The target is a GyrI-like small molecule binding domain-containing protein from a Clostridiales bacterium, possibly a single domain of it: MAKKKNPPAHPKVRFVSIAERLSVQTLHIGPYSEETENIKNLHRFAEIEGYSLIGKHHEIYLSDARKTAPGKLRTIIRQPVEKA

The starting binder is an antibody Fv, numbered sequentially along each chain: VH: QVQLVQSGAEVKKPGASVKVSCKASGYTFTDQPMHWVRQAPGQGLEWMGTIIPVDGHTNYAQKFQGRVSMTRDTSTSTVYMELSSLRYEDTAVYYCARELLIPIGEGRLRNTNALDYWGQGTLVTVSS VL: QSVLTQPASVSGSPGQSITISCTGTSSMVRYLDSVSWYQQHPGKAPKLMIYEVSKRASGVSSRFSGSKSGNTASLTISGLQAEDEADYYCFSPANEDTYVFGGGTKLTVL

Folding the sequences together gives this model.
């Protein structure tokens, strides 16, 4: 069962629930090669908030890289978590 | 089961504004772009714009730039389209339509720029 | 006038095949890789039939197929049936930020 949490995260990280898996997520705007910093921030946010990471992060590609300039690409990065 | 349920028909005078709502259910609202499309009586489909619910980013057809505003409320899974300075030629059925995202393995999804679910349509009549 | 040009009407007899074209400008060749096709019966919302040139939407009959050559996308309906009588629209990105419908094609089954 999906549960949604609405903590504001500075700058773009927030809690969400998808199916039975609580997650943290952020929107990455920019080239896929620059995702590393946002992924690190996402993981750091979860750890600071007292959560452990479960498995690999997931991605939702909202932009088509063949048509959209790399700096305008929008990608949702979502990491399942559980209380530590 | 995905549903897009729109607000009811409206009658407006020229120069007024109209705000149409589209409440989404049956999927994760913030994962998929939403489009607005209208159809004047006896005419074809006309794309008006897109909103990305996760951050509210919008793109509008140039014809409507300056007159249209698309917003969303993630707490109610609802998108809105407001059209101002209404004219007789704005009489149309207004649809919200969800963009299809497809799985590509390992929990990843990608957009397709295709519109897989449509609301029932909202008739807006502009008359004096 | 849409930048995606469709014939205003096409017709065919039951059992025949028909093709509806959707032609964009030369700058749209790669955007048409994302073309989709919609069927609309009178008084109803449009229904997605084909996306990404040739992929059938869930539940759509294999009588519907799509293709593309250069800046022209095509929808083909084989084994034409009375229920196929409807309006058909192509839809495509026009540039990286905007989209456009074709003008629509009325299909009559005679």
């Amino acid at each position: 069962m999906a549960k949604k949490k609405n903590p504001p995260a500075h700058p773009k990280v927030r809690f969400v629930s998808i199916a039975e898996r609580l997650s943290v997520q952020t929107l990455h705007i920019g080239p896929y090669s620059e995702e590393t910093e946002n992924i690190k921030n996402l993981h750091r946010f979860a750890e600071i908030e007292g959560y452990s990471l479960i498995g690999k992060h997931h991605e939702i590609y909202l932009s088509d890289a063949r048509k959209t300039a790399p700096g305008k690409l929008r990608t949702i990065i979502r990491q399942p978590v559980e209380k530590a | 089961q995905v549903q897009l349920v729109q607000s009811g028909a409206e009658v407006k005078k020229p120069g007024a504004s109209v705000k149409v709502s589209c409440k989404a259910s049956g999927y994760t609202f913030t994962d998929q772009p939403m489009h607005w499309v209208r159809q004047a009586p006896g005419q074809g489909l006309e794309w008006m714009g897109t909103i990305i619910p996760v951050d509210g980013h919008t793109n509008y057809a140039q014809k409507f730039q300056g007159r249209v505003s698309m917003t969303r409320d993630t707490s109610t899974s609802t998108v809105y389209m407001e059209l101002s300075s209404l004219r007789y030629e704005d009489t149309a059925v207004y649809y919200c339509a969800r963009e299809l995202l497809i799985p590509i393995g390992e929990g990843r999804l990608r957009n397709t720029n295709a519109l897989d679910y449509w609301g029932q349509g909202t008739l807006v009549t502009v008359s004096s | 006038q849409s930048v995606l040009t469709q014939p205003a009407s096409v017709s065919g007899s039951p059992g025949q095949s028909i093709t509806i074209s959707c032609t964009g400008t030369s700058s749209m060749v790669r955007y048409l890789d994302s073309v989709s096709w919609y069927q609309q019966h009178p008084g109803k919302a449009p229904k997605l039939m084909i996306y990404e040139v040739s992929k059938r939407a869930s539940g759509v009959s294999s009588r519907f197929s799509g293709s593309k050559s250069g800046n022209t996308a095509s929808l083909t309906i084989s084994g034409l049936q009375a229920e196929d009588e409807a309006d058909y629209y192509c839809f495509s990105p026009a540039n990286e930020d905007t989209y456009v419908f074709g003008g629509g094609t009325k299909l009559t089954v005679l």

The site spans several target strands and a loop. Heavy-chain CDR-H3 pairs its backbone with the target strand from Glu59 to Tyr61, while CDR-H1 and CDR-H2 cover nonpolar side chains and form salt bridges with target Arg78 and Arg74. The light chain meets the target loop around Lys67. All structures, and all verdicts on whether binding rises, falls or holds, come from computation rather than measurement. Each variant is built on and compared with the best design so far, called the reference.

What does heavy-chain Ile104Phe + Arg108Lys do in CDR-H3?

The pair is computed to be favorable and becomes the reference. Both positions rest against target Tyr61 before and after. Heavy-chain Gly107 gains a backbone hydrogen bond with target Glu59, while heavy-chain Asn111 loses its bond to the backbone of target Leu62. Longer strand pairing may explain the gain, though neither replacement can be credited alone.

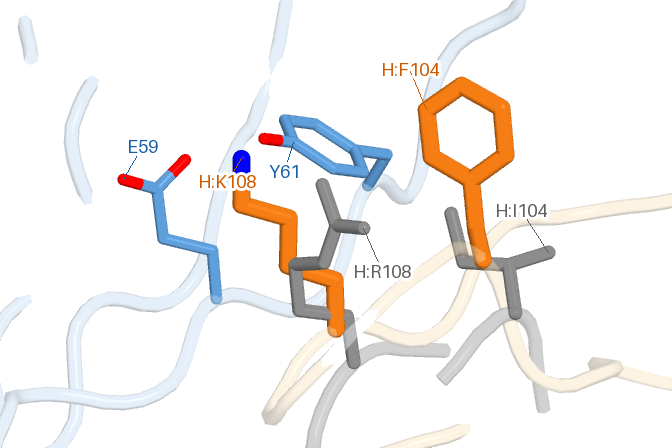
Heavy-chain Ile104Phe + Arg108Lys is shown with old side chains gray, new ones orange, and target Glu59 and Tyr61 blue. Throughout, dashed lines are the polar contacts of just the one model drawn; the text follows the consensus of the predictions, so the two can differ.

How does heavy-chain Arg110Val + Asn111Leu fare, further along that loop?

Predicted binding is reduced, so the reference stays. Val110 still touches target Tyr61, and Leu111 keeps the backbone pairing but loses contact with target Asp64. Heavy-chain Phe104 also leaves target Tyr61, although new contacts form with target Ile60 and Asp64. Two nonpolar side chains may be a poor match for the polar stretch at target Ser63 and Asp64.

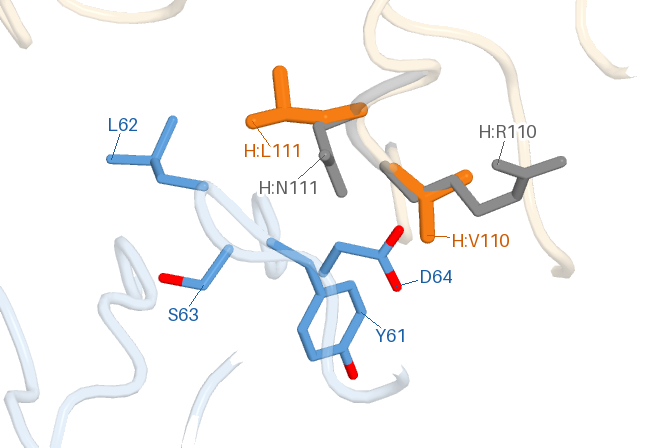
Heavy-chain Arg110Val + Asn111Leu appears beside target Tyr61, Leu62, Ser63 and Asp64.

What follows from heavy-chain Pro33Asn + Phe104Val?

This variant is predicted to be beneficial, and both replacements carry forward. In CDR-H1, proline only lies against target Leu62, whereas asparagine hydrogen-bonds to its backbone, and heavy-chain Ile52 now supplies the packing. The smaller Val104 still reaches target Tyr61, so that contact needs no aromatic ring. Heavy-chain Arg110, however, now sits near the like charge of target Arg66.

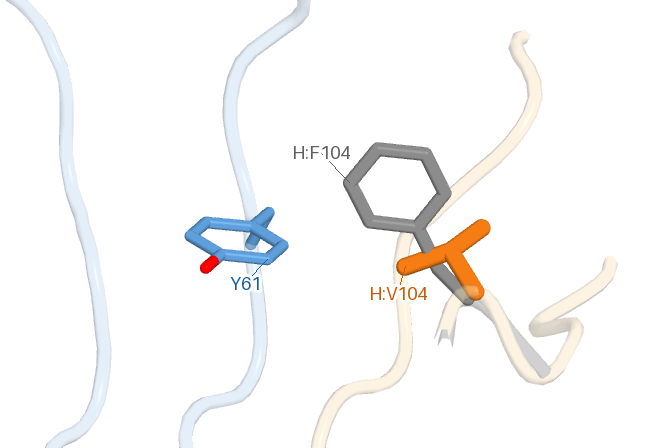
Heavy-chain Phe104Val is drawn with target Tyr61.

What happens with heavy-chain Val54Ile + light-chain Tyr99Asp?

Predicted binding is sharply reduced, and the variant is dropped. In the reference, CDR-H2 Val54 nestles against target Leu27 and Ile76, and CDR-L3 Tyr99 grazes target Lys67. The variant cannot be placed reliably on the target. Isoleucine might crowd the nonpolar patch, or losing the tyrosine ring might unsettle the binder's loops.

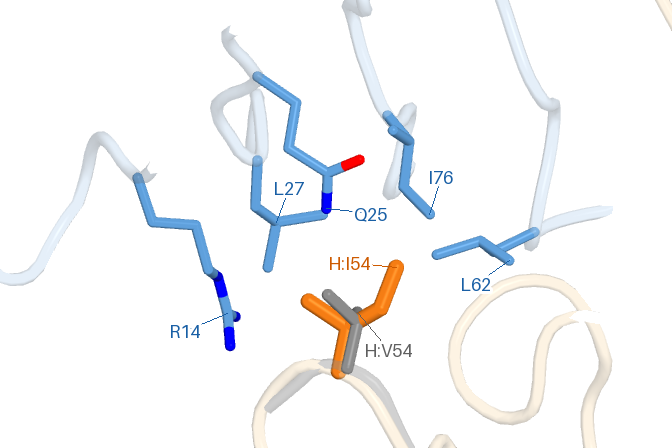
Heavy-chain Val54Ile is laid onto the reference pose near target Leu27, Leu62 and Ile76.

How does heavy-chain Asp31Glu + light-chain Arg30Lys compare?

It is predicted to be neutral and is not kept. In CDR-H1, glutamate preserves aspartate's packing against target Ile60 and its salt bridge with target Arg78, suggesting that either acid serves. In CDR-L1, lysine gives up arginine's hydrogen bond to the backbone of target Arg66. Light-chain Glu52 also loses its salt bridge to that residue, at no evident net cost.

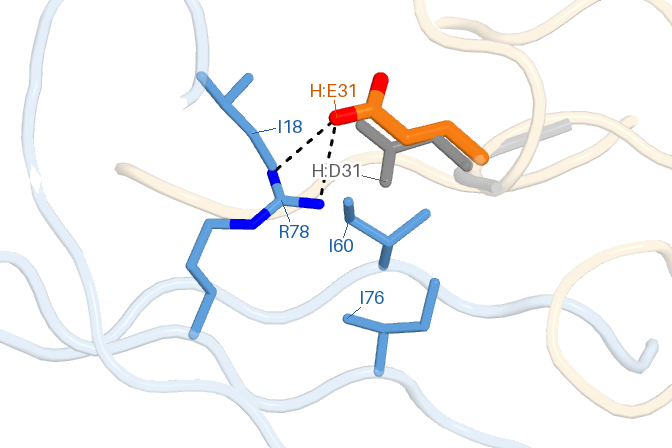
Heavy-chain Asp31Glu is shown among target Ile18, Ile60, Ile76 and Arg78.

What is the effect of heavy-chain Asp55Gln + His57Glu in CDR-H2?

The pair is computed to be strongly unfavorable and is discarded. Both original residues hold target Arg74, Asp55 through a salt bridge and His57 through a hydrogen bond, and Asp55 also touches target Leu27. No dependable bound structure emerges for the variant. Since it still offers an acid nearby, the exact placement of partners around the arginine probably matters.

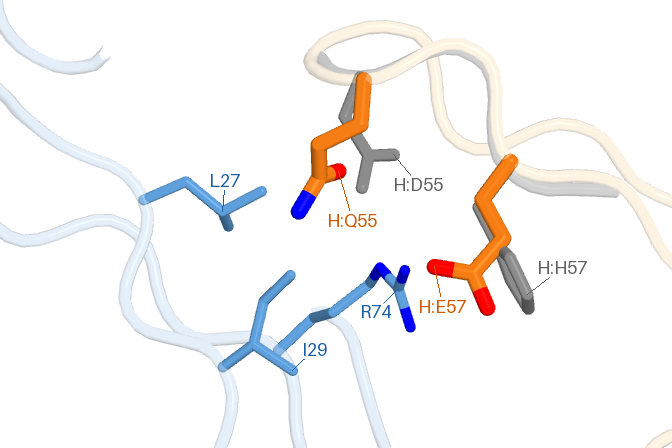
Heavy-chain Asp55Gln + His57Glu is overlaid on the reference pose with target Leu27, Ile29 and Arg74.

Where does heavy-chain Asn33Pro + Lys108Arg lead?

Restoring these starting residues is predicted to be highly deleterious, and the reference stands. Proline cannot donate asparagine's hydrogen bond and hardly reaches target Leu62. Heavy-chain Ile52 loses its packing against that leucine, as heavy-chain Asp55 does against target Arg74. Arg108 contacts target Tyr61 just as lysine does, which makes proline the likelier cause.

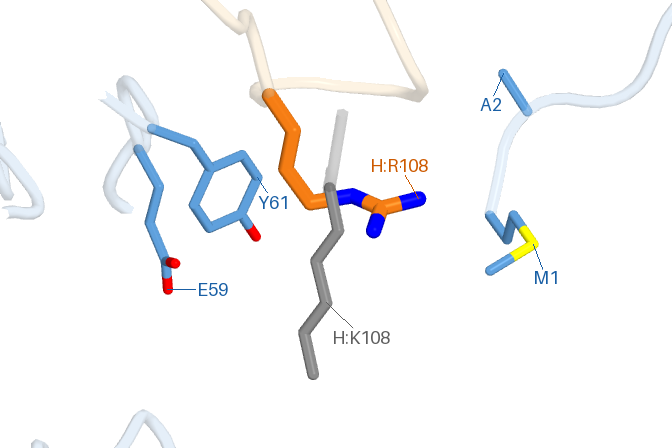
Heavy-chain Lys108Arg appears with target Glu59 and Tyr61.

What comes of heavy-chain Arg110Gln + light-chain Ser34Met?

Predicted binding is improved, making this the new reference. Gln110 stays against target Tyr61, adds a hydrogen bond to the backbone of target Ser63, and removes a positive charge from beside target Arg66. In CDR-L1, Met34 trades serine's hydrogen bond to target Arg66 for packing along that residue and target Lys67. Relief of repulsion is a plausible contributor, though the replacements arrive together.

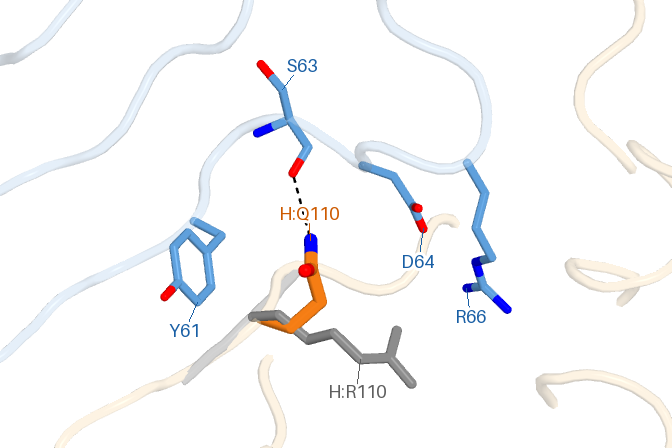
Heavy-chain Arg110Gln is drawn with target Tyr61, Ser63, Asp64 and Arg66.

How does the design respond to heavy-chain Leu109Phe + Asn111Ser?

Predicted binding is essentially unchanged, and the reference remains. Like leucine, Phe109 pairs with the backbone of target Glu59 and Tyr61 and leans on target Ile60. Ser111 reproduces asparagine's hydrogen bonds to target Tyr61 and its contact with target Leu62. Main-chain pairing can survive a change of side chain, which probably explains the tolerance.

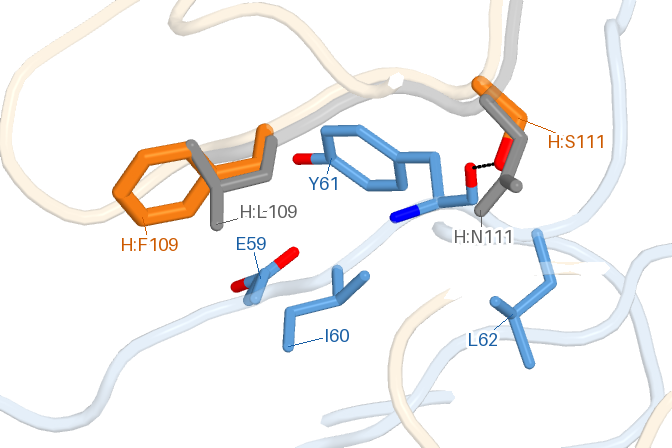
Heavy-chain Leu109Phe + Asn111Ser lies alongside target Glu59, Ile60, Tyr61 and Leu62.

What about heavy-chain Lys108Arg + Leu109Val?

The pair is computed to be neutral and is not adopted. Position 108 still meets target Tyr61, and valine keeps leucine's strand pairing and contact with target Ile60, although heavy-chain Leu101 slips off that residue. Arginine's acceptability here strengthens the suspicion that proline is the problem in heavy-chain Asn33Pro + Lys108Arg.

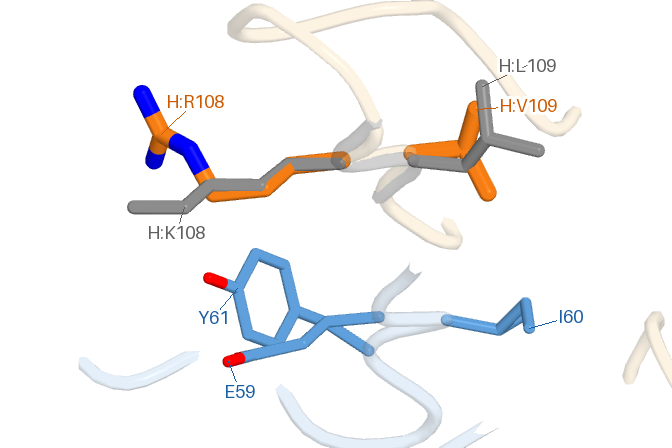
Heavy-chain Lys108Arg + Leu109Val is shown with target Glu59, Ile60 and Tyr61.

What results from heavy-chain Asn33Leu + Asp55Ser?

It is predicted to be severely deleterious and is set aside. Leucine cannot make asparagine's side-chain hydrogen bond to target Leu62, and serine lacks the charge for aspartate's salt bridge with target Arg74. Without a trustworthy model of the complex the cause is uncertain, but this is another large loss involving heavy-chain Asp55.

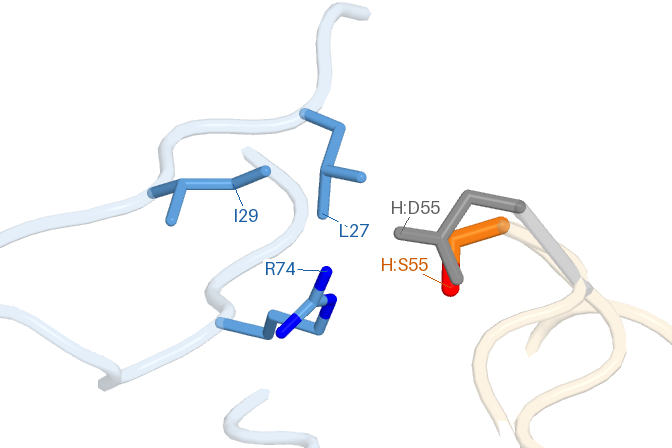
Heavy-chain Asp55Ser is placed on the reference pose beside target Leu27, Ile29 and Arg74.

How does heavy-chain Leu109Glu + light-chain Met34Ser perform?

Predicted binding is about the same, so neither replacement is kept. Even glutamate maintains leucine's backbone bonds and packing against target Ile60. Ser34 exchanges methionine's packing for a hydrogen bond to target Arg66, and light-chain Tyr99 loses its hold on target Lys67. Methionine thus looks dispensable, hinting that heavy-chain Gln110 matters more to their joint gain.

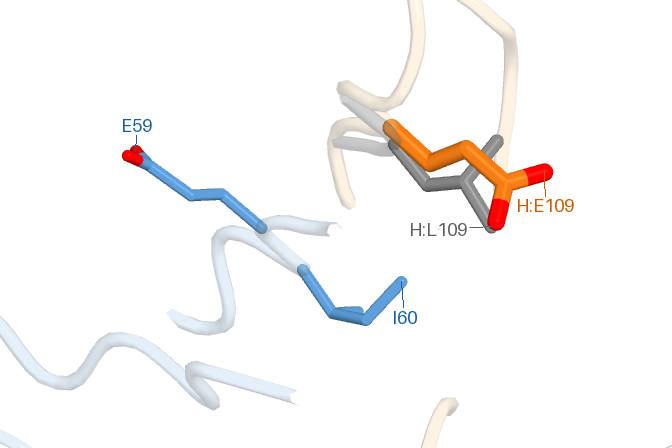
Heavy-chain Leu109Glu appears next to target Glu59 and Ile60.

What does heavy-chain Leu109Gly + light-chain Asn95Gly bring?

This variant is predicted to be neutral, leaving the reference in place. Gly109 loses the packing against target Ile60 yet retains the backbone bonds to target Glu59 and Tyr61, so the main chain appears to do the work. In CDR-L3, position 95 only brushes target Lys67 with either residue.

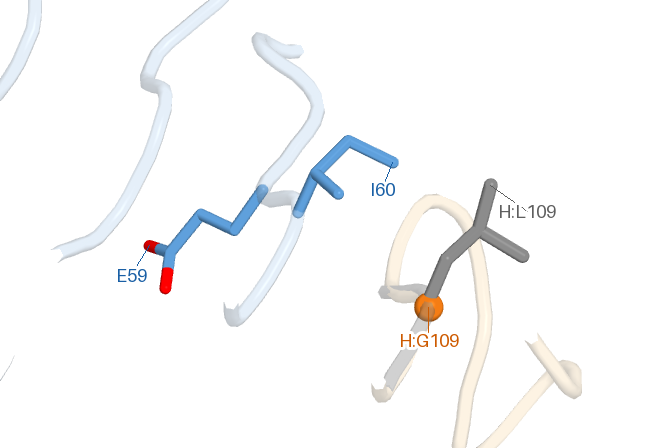
Heavy-chain Leu109Gly is drawn beside target Glu59 and Ile60.

How does heavy-chain Gln110Lys + Asn113Gly turn out?

These CDR-H3 replacements are computed to be very unfavorable and are dropped. In the reference, Gln110 hydrogen-bonds to the backbone of target Ser63, and Asn113 to target Asp64. The variant has no convincing bound arrangement. Lysine may revive repulsion with target Arg66, but earlier references accommodate arginine here, so glycine's flexibility or missing side chain may also matter.

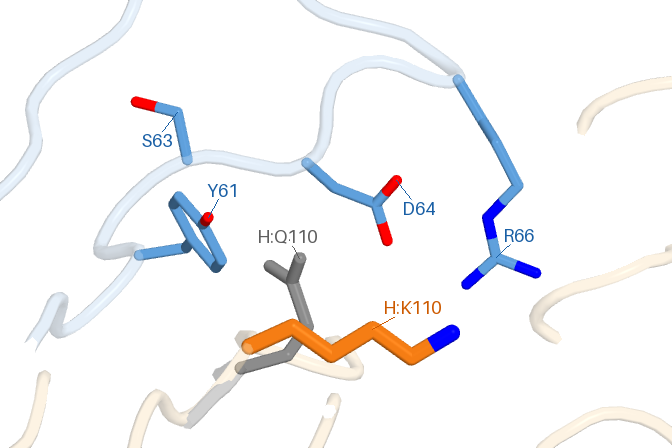
Heavy-chain Gln110Lys is superimposed on the reference pose with target Tyr61, Ser63, Asp64 and Arg66.

What is expected of heavy-chain Lys108Arg + Asn111Ser?

Predicted binding holds roughly steady, and the reference is retained. Arginine takes over lysine's contact with target Tyr61, while serine, small and polar like asparagine, keeps the same hydrogen bonds to that residue. Heavy-chain Ile52 shifts from target Leu62 to target Arg74 without apparent penalty.

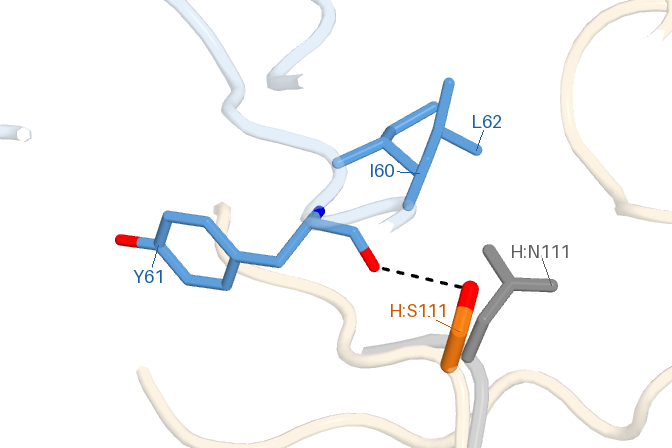
Heavy-chain Asn111Ser is shown near target Ile60, Tyr61 and Leu62.

Where does heavy-chain Leu109Lys + light-chain Tyr31Lys leave the design?

The combination is computed to be neutral and is not carried forward. Lys109 preserves the strand pairing and contact with target Ile60. In CDR-L1, Lys31 largely loses tyrosine's packing against target Lys67. Light-chain Glu96 loses hydrogen bonds too, but light-chain Asp97 gains a salt bridge with target Lys67 and a hydrogen bond to target Thr68, perhaps compensating.

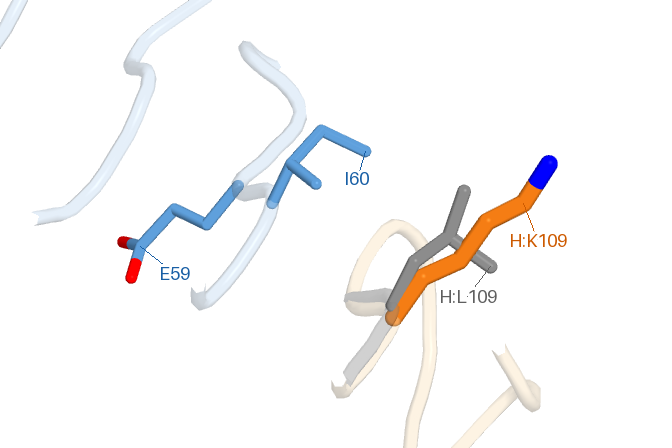
Heavy-chain Leu109Lys appears with target Glu59 and Ile60.

What happens with heavy-chain Asn33Asp + Leu109Gln?

Predicted binding is effectively unchanged, and the reference stays. Gln109 makes the same contacts as leucine. Asp33 loses the hydrogen bond to target Leu62 and scarcely touches it, so that bond alone cannot explain the large losses in variants with proline or leucine here. Small size and polarity may count for more.

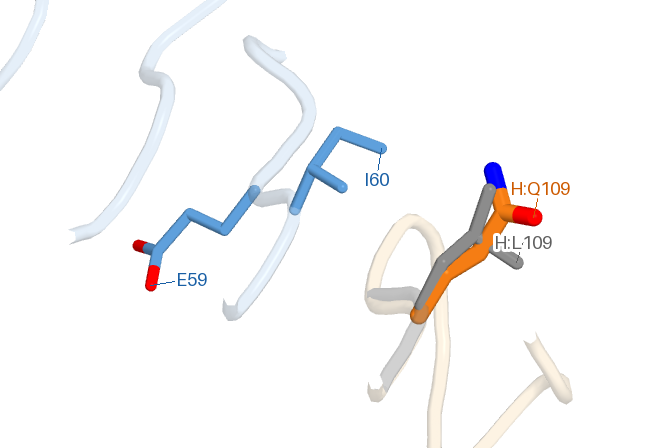
Heavy-chain Leu109Gln is drawn with target Glu59 and Ile60.

The best design overall carries heavy-chain Pro33Asn + Ile104Val + Arg108Lys + Arg110Gln and light-chain Ser34Met. Its interface is modelled with confidence, and its predicted binding is greatly improved over the start: VH: QVQLVQSGAEVKKPGASVKVSCKASGYTFTDQNMHWVRQAPGQGLEWMGTIIPVDGHTNYAQKFQGRVSMTRDTSTSTVYMELSSLRYEDTAVYYCARELLIPVGEGKLQNTNALDYWGQGTLVTVSS VL: QSVLTQPASVSGSPGQSITISCTGTSSMVRYLDMVSWYQQHPGKAPKLMIYEVSKRASGVSSRFSGSKSGNTASLTISGLQAEDEADYYCFSPANEDTYVFGGGTKLTVL

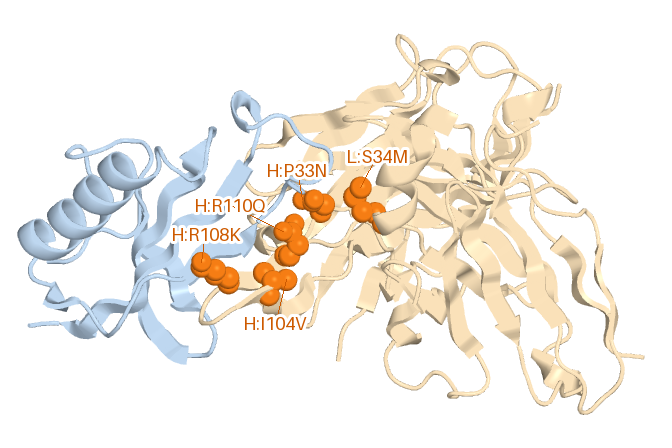
The whole final complex is shown with the target pale blue, the binder pale orange, and side chains that differ from the start as orange spheres.

Against this target, the predictions favor a CDR-H3 that pairs with target Glu59 and Tyr61 through the backbone of heavy-chain positions 107, 109 and 111. Side chains in this stretch are fairly free: 109 accepts nonpolar, polar or charged residues and even glycine, 108 takes lysine or arginine, and 111 takes asparagine or serine. Toward target Ser63 and Asp64, neutral hydrogen-bonding residues appear preferred, as in heavy-chain Gln110 and Asn113.

Around that strand, the favored designs place an acid at heavy-chain 31 for target Arg78, a small polar residue at heavy-chain 33 by target Leu62, heavy-chain Val54 on the nonpolar patch, and heavy-chain Asp55 and His57 around target Arg74. Light-chain contacts with target Arg66 and Lys67 seem more adaptable.

Because replacements come in pairs, the cautions are inferences. The predictions argue against disturbing the CDR-H2 contacts, putting proline or leucine at heavy-chain 33, making heavy-chain 110 and 111 both nonpolar, combining heavy-chain Lys110 with Gly113, or combining heavy-chain Ile54 with light-chain Asp99.